Designing a minibinder against a Lewinellaceae DUF4296 protein

The surface the binder covers is mostly helical, a patch of nonpolar side chains bordered by acidic and polar ones, with loop residues at its edges. It belongs to a DUF4296 domain-containing protein from Lewinellaceae, and the sequence shown may be just one domain of that protein.

Target: MHPKIFILILFGAVLTAGCGEKQEKLLIDEDKLVNILAEVHMAEGEMETVNMSDRDTLGKSLYQLIMTHYGVRREDFDQTMIILREDPDRLERVYEKVLDKLSKIQAQYPDKN

Starting binder, 80 residues: MTLQELIQEAREILDYIINEIPDDDVEEFEEAAEELLELLEEAAELAEEEDDRLAQYKVVKLHFMADSRFDYYEKKIENQ

Predicted starting complex, target first:
């Protein structure tokens, strides 16, 4: 009787290990998320040129403009970032795409802001 | 004017308003402020037409800074 129970436990452990490689589904499509993050970085770059006391107000306006442009809720963006922070390898791959996109955009604007 | 030229001109006028107009020269302030807002409106329209997201953020930032400066100027005049 023990061999059947032992086999079921081993089979369950194997299935769990296989499921461990499956990525959690994001609330925002990854390609869209890359575009959003690139624009968030550009907006944050502009915010660095204003007084610290004004950055929250300007930041809220710029973030809302980005979210509206891509048709996403701010809450879904925030939750997506929480999910990514729990998966560092995926976050790194996403950010490699974001940095590549920013590099191409910034080549069009070599001057200081 | 190109989009980059409009943004640069707007930056220069904002700097002029902040650093060069005497506090009591209301007419010069109003003339410069009107020109600045017209440039920012034109730049915003052109940035949208070109789908230039970075330029759009630069224009929104400059408009925000201009509005902040206008509020400061109005309060300064009222307190004198």
């Amino acid at each position: 009787m023990h061999p059947k129970i032992f086999i079921l436990i081993l089979f369950g452990a194997v299935l769990t290990a296989g499921c461990g490689e499956k990525q959690e589904k994001l609330l925002i499509d990854e390609d869209k998320l890359v575009n959003i993050l690139a624009e968030v970085h550009m907006a944050e770059g502009e915010m660095e040129t204003v007084n610290m006391s004004d950055r929250d107000t300007l930041g809220k306006s710029l973030y809302q403009l980005i979210m509206t442009h891509y048709g996403v809720r701010r809450e879904d963006f925030d939750q997506t970032m929480i999910i990514l922070r729990e998966d560092p390898d995926r976050l790194e791959r996403v950010y490699e795409k974001v940095l590549d996109k920013l590099s191409k955009i910034q080549a069009q604007y070599p001057d200081k802001n | 004017m190109t989009l980059q030229e409009l943004i640069q001109e707007a930056r220069e006028i904002l700097d002029y308003i902040i650093n060069e107009i005497p506090d009591d020269d209301v007419e010069e302030f109003e003339e410069a402020a009107e020109e600045l807002l017209e440039l920012l409106e034109e730049a915003a329209e052109l940035a949208e037409e070109e789908d230039d997201r970075l330029a759009q953020y630069k224009v929104v930032k400059l408009h925000f800074m201009a509005d902040s400066r206008f509020d400061y100027y109005e309060k300064k005049i009222e307190n004198q």

The binder lays its third helix across the patch, from target E39 and H69 on one side, past L62 and L65, to V50 and D54 on the other. Every structure and every verdict on binding here is computed, and none is measured. Each mutant makes one replacement in the current lead, the best design so far, and is compared with it.

1. R53S. Binder R53, on helix 3, forms a salt bridge with target E39 and a hydrogen bond with target H69. The mutant's predicted grip on the target is looser than before. No reliable pose emerges, probably because serine is too short and lacks the charge to take over these links.

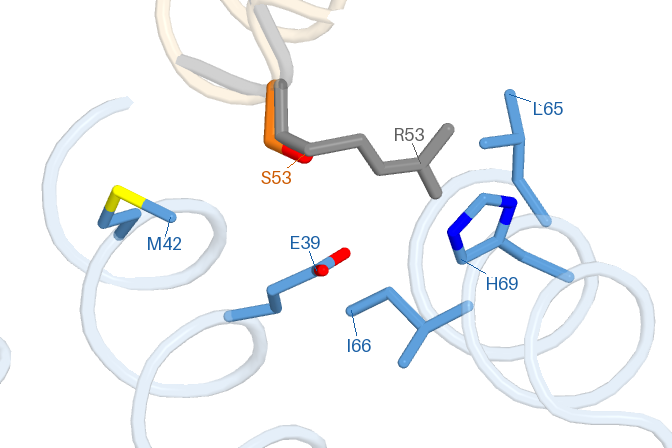
R53S laid onto the earlier design's pose near target E39 and H69, with the old side chain gray, the new one orange and target residues blue. Dashes in these pictures mark polar contacts in a single prediction; the text follows the consensus of the predictions, so the two can differ.

2. V60L. Binder V60, in the middle of helix 3, rests against target L62. Relative to the current lead, predicted binding deteriorates. The mutant's placement is uncertain, so no contacts explain why one nonpolar side chain fails to stand in for another.

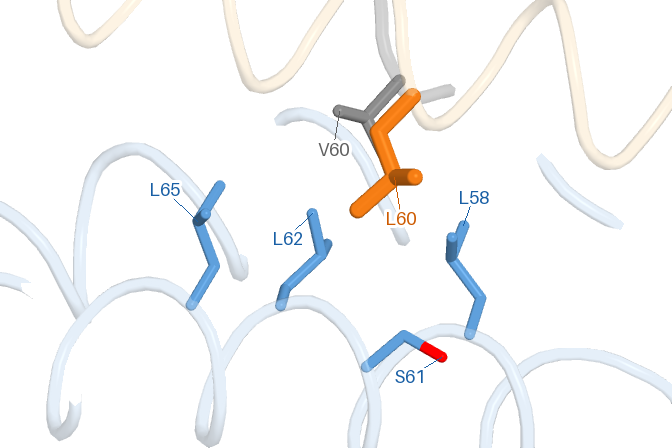
V60L beside target L58, S61, L62 and L65.

3. D52I. Binder D52, in the loop before helix 3, hydrogen-bonds to target Y109. The takeaway is that modelled binding holds about steady. Isoleucine lies against the same tyrosine, perhaps making up for the lost bond with nonpolar contact. The current lead keeps D52.

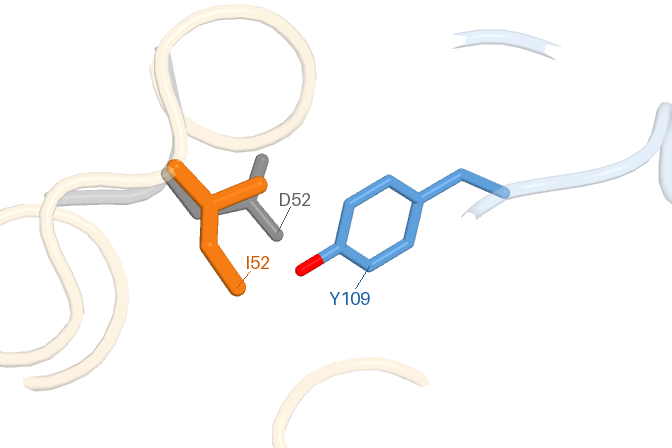
D52I beside target Y109.

4. K61F. Binder K61, on helix 3, touches target V50 and L58, forms a salt bridge with E46 and hydrogen-bonds to T49. The mutant's computed grip loosens. It finds no dependable pose. Lysine offers both a hydrocarbon stem and a charged tip, and phenylalanine presumably cannot replace the tip.

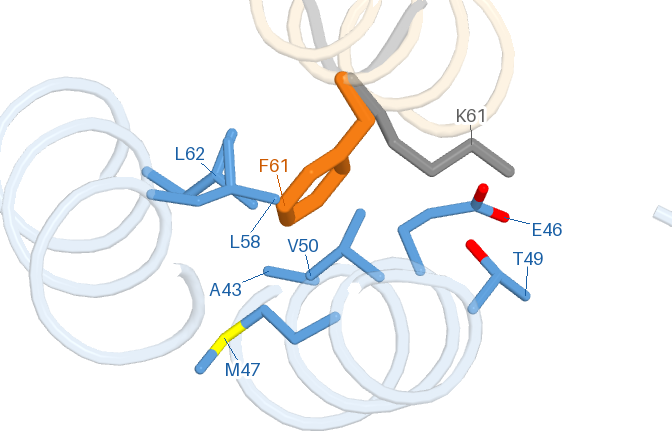
K61F laid onto the earlier design's pose, among target residues including E46, T49, V50 and L58.

5. Q56L. Binder Q56, on helix 3, lies against target L65. The predicted grip is tighter than before. Leucine keeps that contact, and binder Y57 now also reaches target L62. A nonpolar side chain likely suits the target's leucine better than an amide does. Q56L is carried forward.

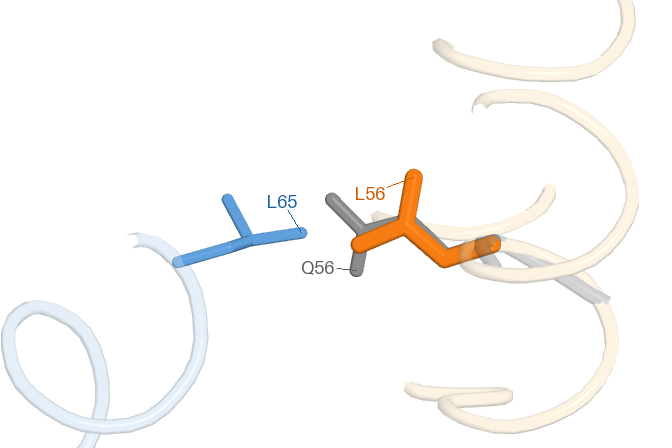
Q56L beside target L65.

6. K58H. Binder K58, on helix 3, makes a second salt bridge to target E46. Against the current lead, modelled binding deteriorates. Histidine still touches E46 and hydrogen-bonds to it, but the salt bridge is gone. Since histidine is mostly uncharged at neutral pH, this suggests that the charge itself matters.

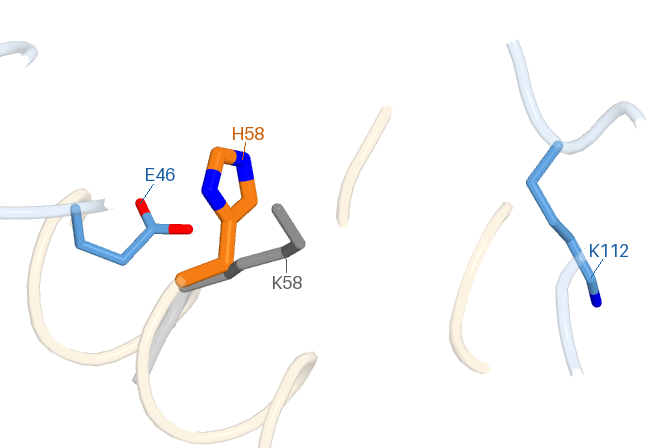
K58H beside target E46 and K112.

7. Q8W. Binder Q8, on helix 1, has no lasting contact with the target. Here predicted binding holds about steady. Tryptophan makes no lasting contact either, so its large ring apparently adds nothing to the interface. Q8 stays.

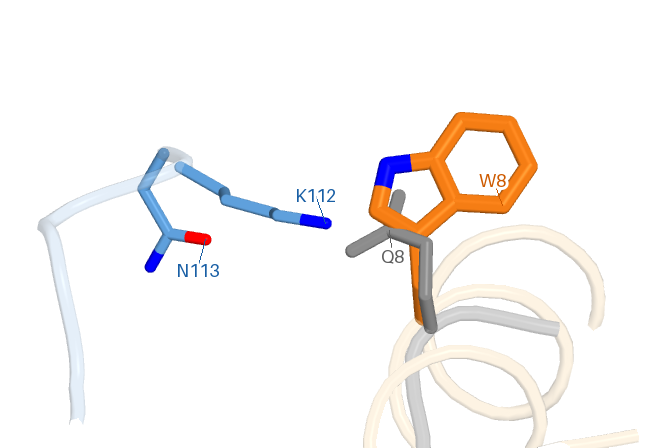
Q8W with target K112 and N113.

8. R53K. This replacement keeps a positive charge where the binder's arginine links target E39 and H69. The mutant's computed grip loosens sharply. No trustworthy pose is found. Charge alone seems insufficient, and with serine also falling short, the likely requirement is arginine's reach and its broad guanidinium group, which can donate hydrogen bonds to two partners.

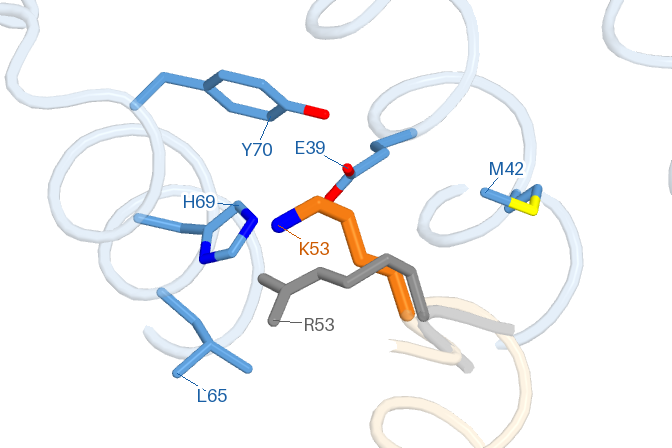
R53K laid onto the earlier design's pose, near target residues including E39 and H69.

9. V60D. An acid replaces the binder valine that contacts target L62. The predicted grip is far looser than before. The mutant cannot be placed with confidence, plausibly because a carboxylate pressed against leucine would lose its water and gain no partner.

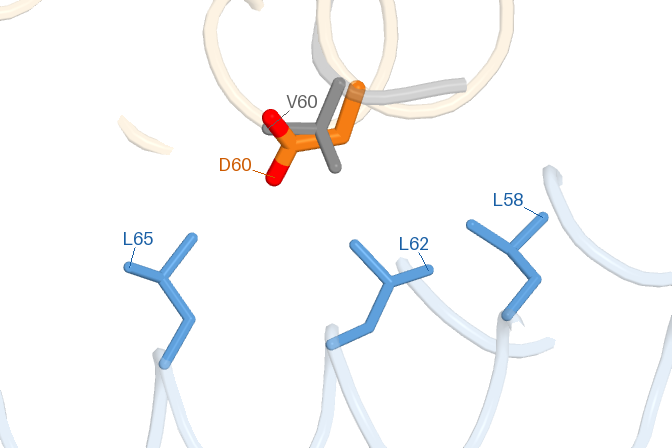
V60D laid onto the earlier design's pose, beside target L58, L62 and L65.

10. K61E. This reverses the charge of the binder lysine that bonds to target E46 and T49. Relative to the current lead, modelled binding deteriorates severely. Again there is no reliable pose. Like phenylalanine, glutamate gives up the salt bridge, and it probably repels E46 as well.

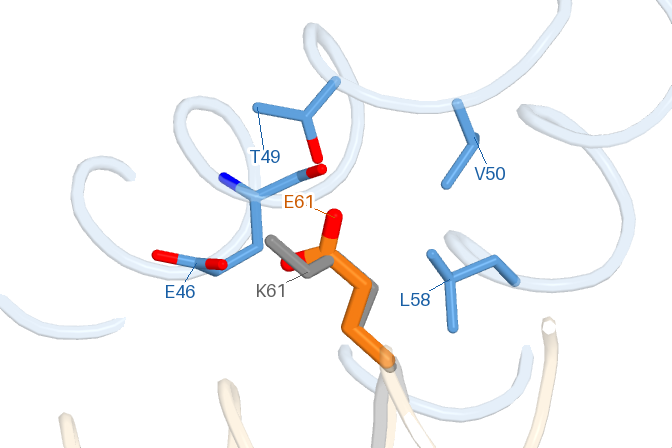
K61E laid onto the earlier design's pose, beside target E46, T49, V50 and L58.

11. L54I. Binder L54, early in helix 3, nestles against target M42 and Y109. The takeaway is that predicted binding deteriorates greatly. With the pose uncertain, contacts offer no explanation. The two residues are isomers, so shape is the suspect: isoleucine branches next to the backbone and may fit the site or the helix less well.

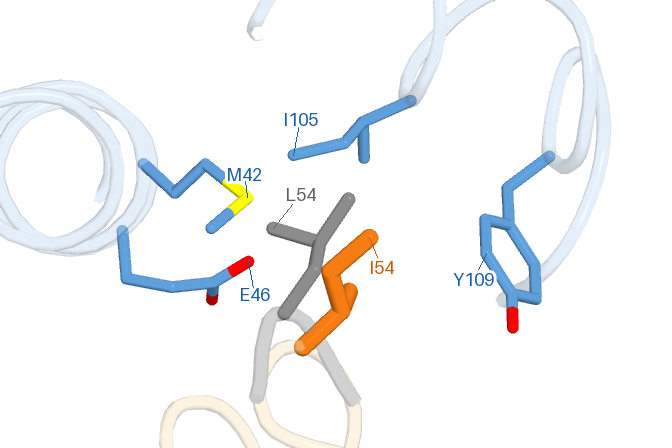
L54I among target M42, E46, I105 and Y109.

12. F64T. Binder F64, further along helix 3, covers target D54, T57 and L58. The mutant's computed grip tightens greatly. Threonine keeps the contacts with T57 and L58 but leaves D54, which now accepts a hydrogen bond from binder S68. Binder D52 also settles against target Y109, and binder L54 against target E46. Removing a bulky ring from beside an aspartate may let the whole helix seat better. F64T joins Q56L in the current lead.

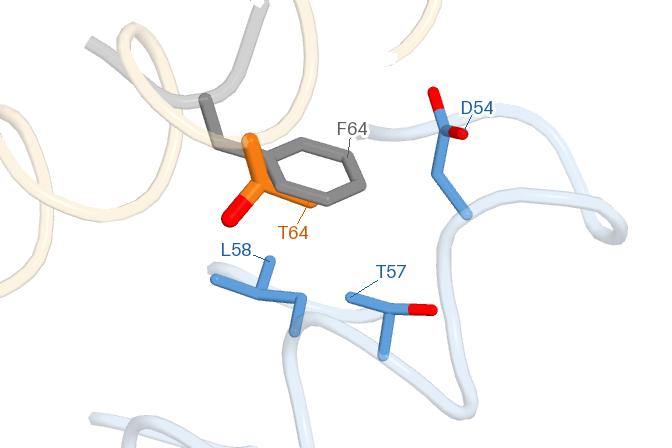
F64T beside target D54, T57 and L58.

13. V60L. This replacement returns, now in a binder carrying Q56L/F64T, where V60 still touches target L62. The predicted grip is looser than before. This time there is a pose, with leucine against target S61 as well as L62. The added contact brings no benefit, and the contacts do not reveal why.

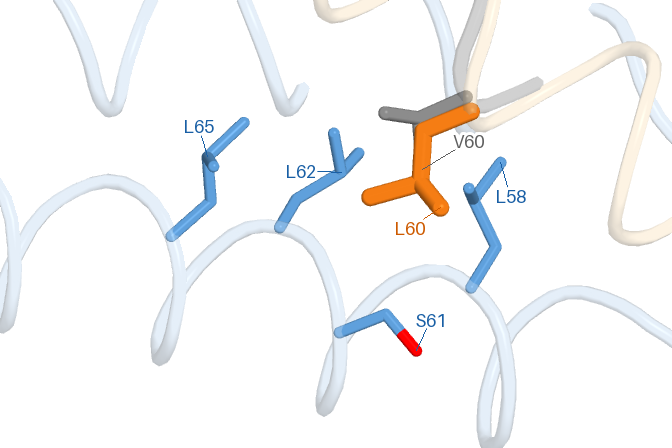
V60L in the Q56L/F64T binder, beside target L58, S61, L62 and L65.

14. V60Y. An aromatic ring takes the place of the same binder valine, opposite target L62. Compared with the current lead, modelled binding persists roughly unchanged. Tyrosine touches target L62 and L65, and binder T64 gains contact with target D54. Size alone therefore cannot explain the result for leucine, and side-chain shape may matter more. V60 stays.

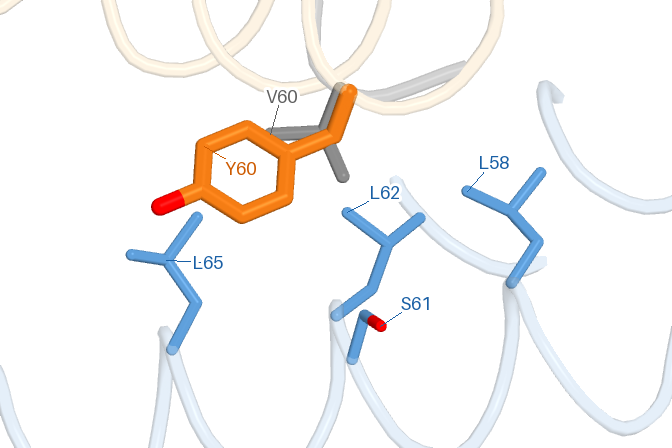
V60Y beside target L58, S61, L62 and L65.

15. Y57I. Binder Y57, on helix 3, hydrogen-bonds to target E39 and also touches M42, A43, L62, L65 and I66. Here the takeaway is that predicted binding improves. Isoleucine contacts only target E46 and L62. Binder R11 gains a hydrogen bond to the backbone of target N113, while binder L54 loses touch with E46. The shrunken contacts do not readily explain the gain, though a smaller side chain may ease the fit. Y57I is carried forward.

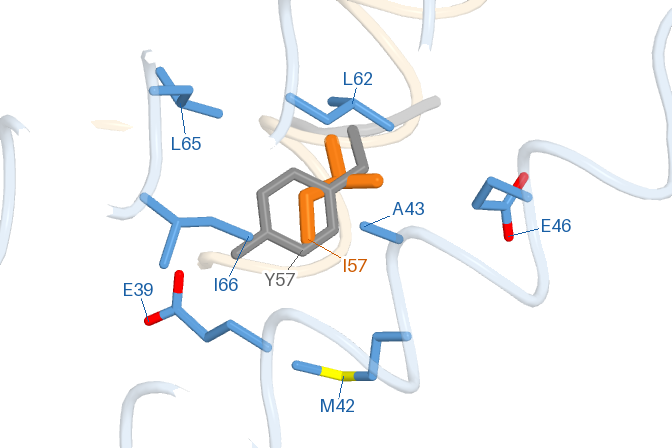
Y57I among target residues including E39, M42, E46 and L62.

16. L56Y. Binder L56, introduced earlier, rests against target L65. The mutant's computed grip loosens drastically. No dependable pose remains. Glutamine was accommodated here and leucine was preferred, so the rigid ring may be too bulky.

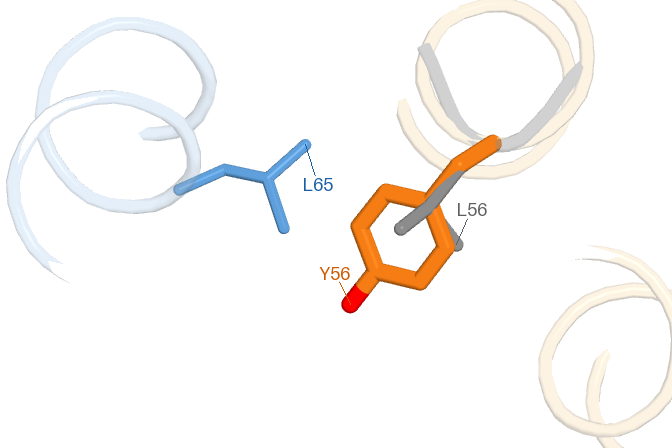
L56Y laid onto the earlier design's pose, beside target L65.

17. M65F. Binder M65, on helix 3, lies against target V50. The predicted grip is much looser than before. Phenylalanine still touches V50, but binder T64 loses target T57, and binder R11 loses its hydrogen bond to target N113. A stiff ring may displace the binder where flexible methionine can adapt. M65 stays.

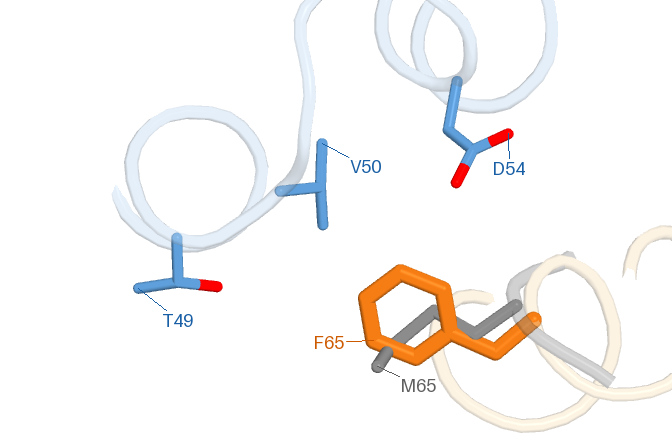
M65F beside target T49, V50 and D54.

The best design overall is Q56L/Y57I/F64T. It has a confidently modelled interface and is predicted to bind far better than the starting binder.

Final binder: MTLQELIQEAREILDYIINEIPDDDVEEFEEAAEELLELLEEAAELAEEEDDRLALIKVVKLHTMADSRFDYYEKKIENQ

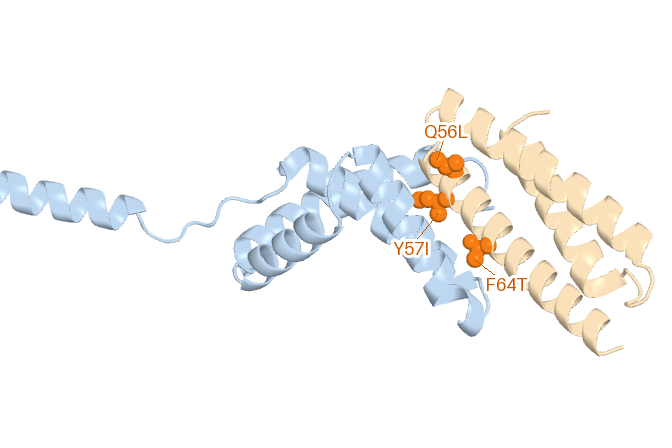
The final complex, with the target pale blue, the binder pale orange and the side chains that differ from the start as orange spheres.

What does this target want from a binder? The predictions favor a helix that brings positive charges to its acidic residues: arginine at binder position 53 for target E39 and H69, and lysines at 58 and 61 for target E46. They favor well-fitted nonpolar side chains alongside these: leucine at 54 for target M42 and Y109, leucine at 56 for L65, isoleucine at 57 and valine at 60 for L62, and methionine at 65 for V50. At binder position 64 they prefer a small threonine, with binder S68 bonding to target D54.

The predictions disfavor removing or reversing those charges, substituting lysine for the arginine, and placing an acid at binder position 60. They also disfavor the seemingly mild L54I and V60L, and aromatic rings at 56, 61 and 65. Rings at 57 and 64 do less well than the smaller residues tried there, although tyrosine is tolerated at 60. On this surface, modelled binding appears to depend more on matched charge and shape than on the extent of contact.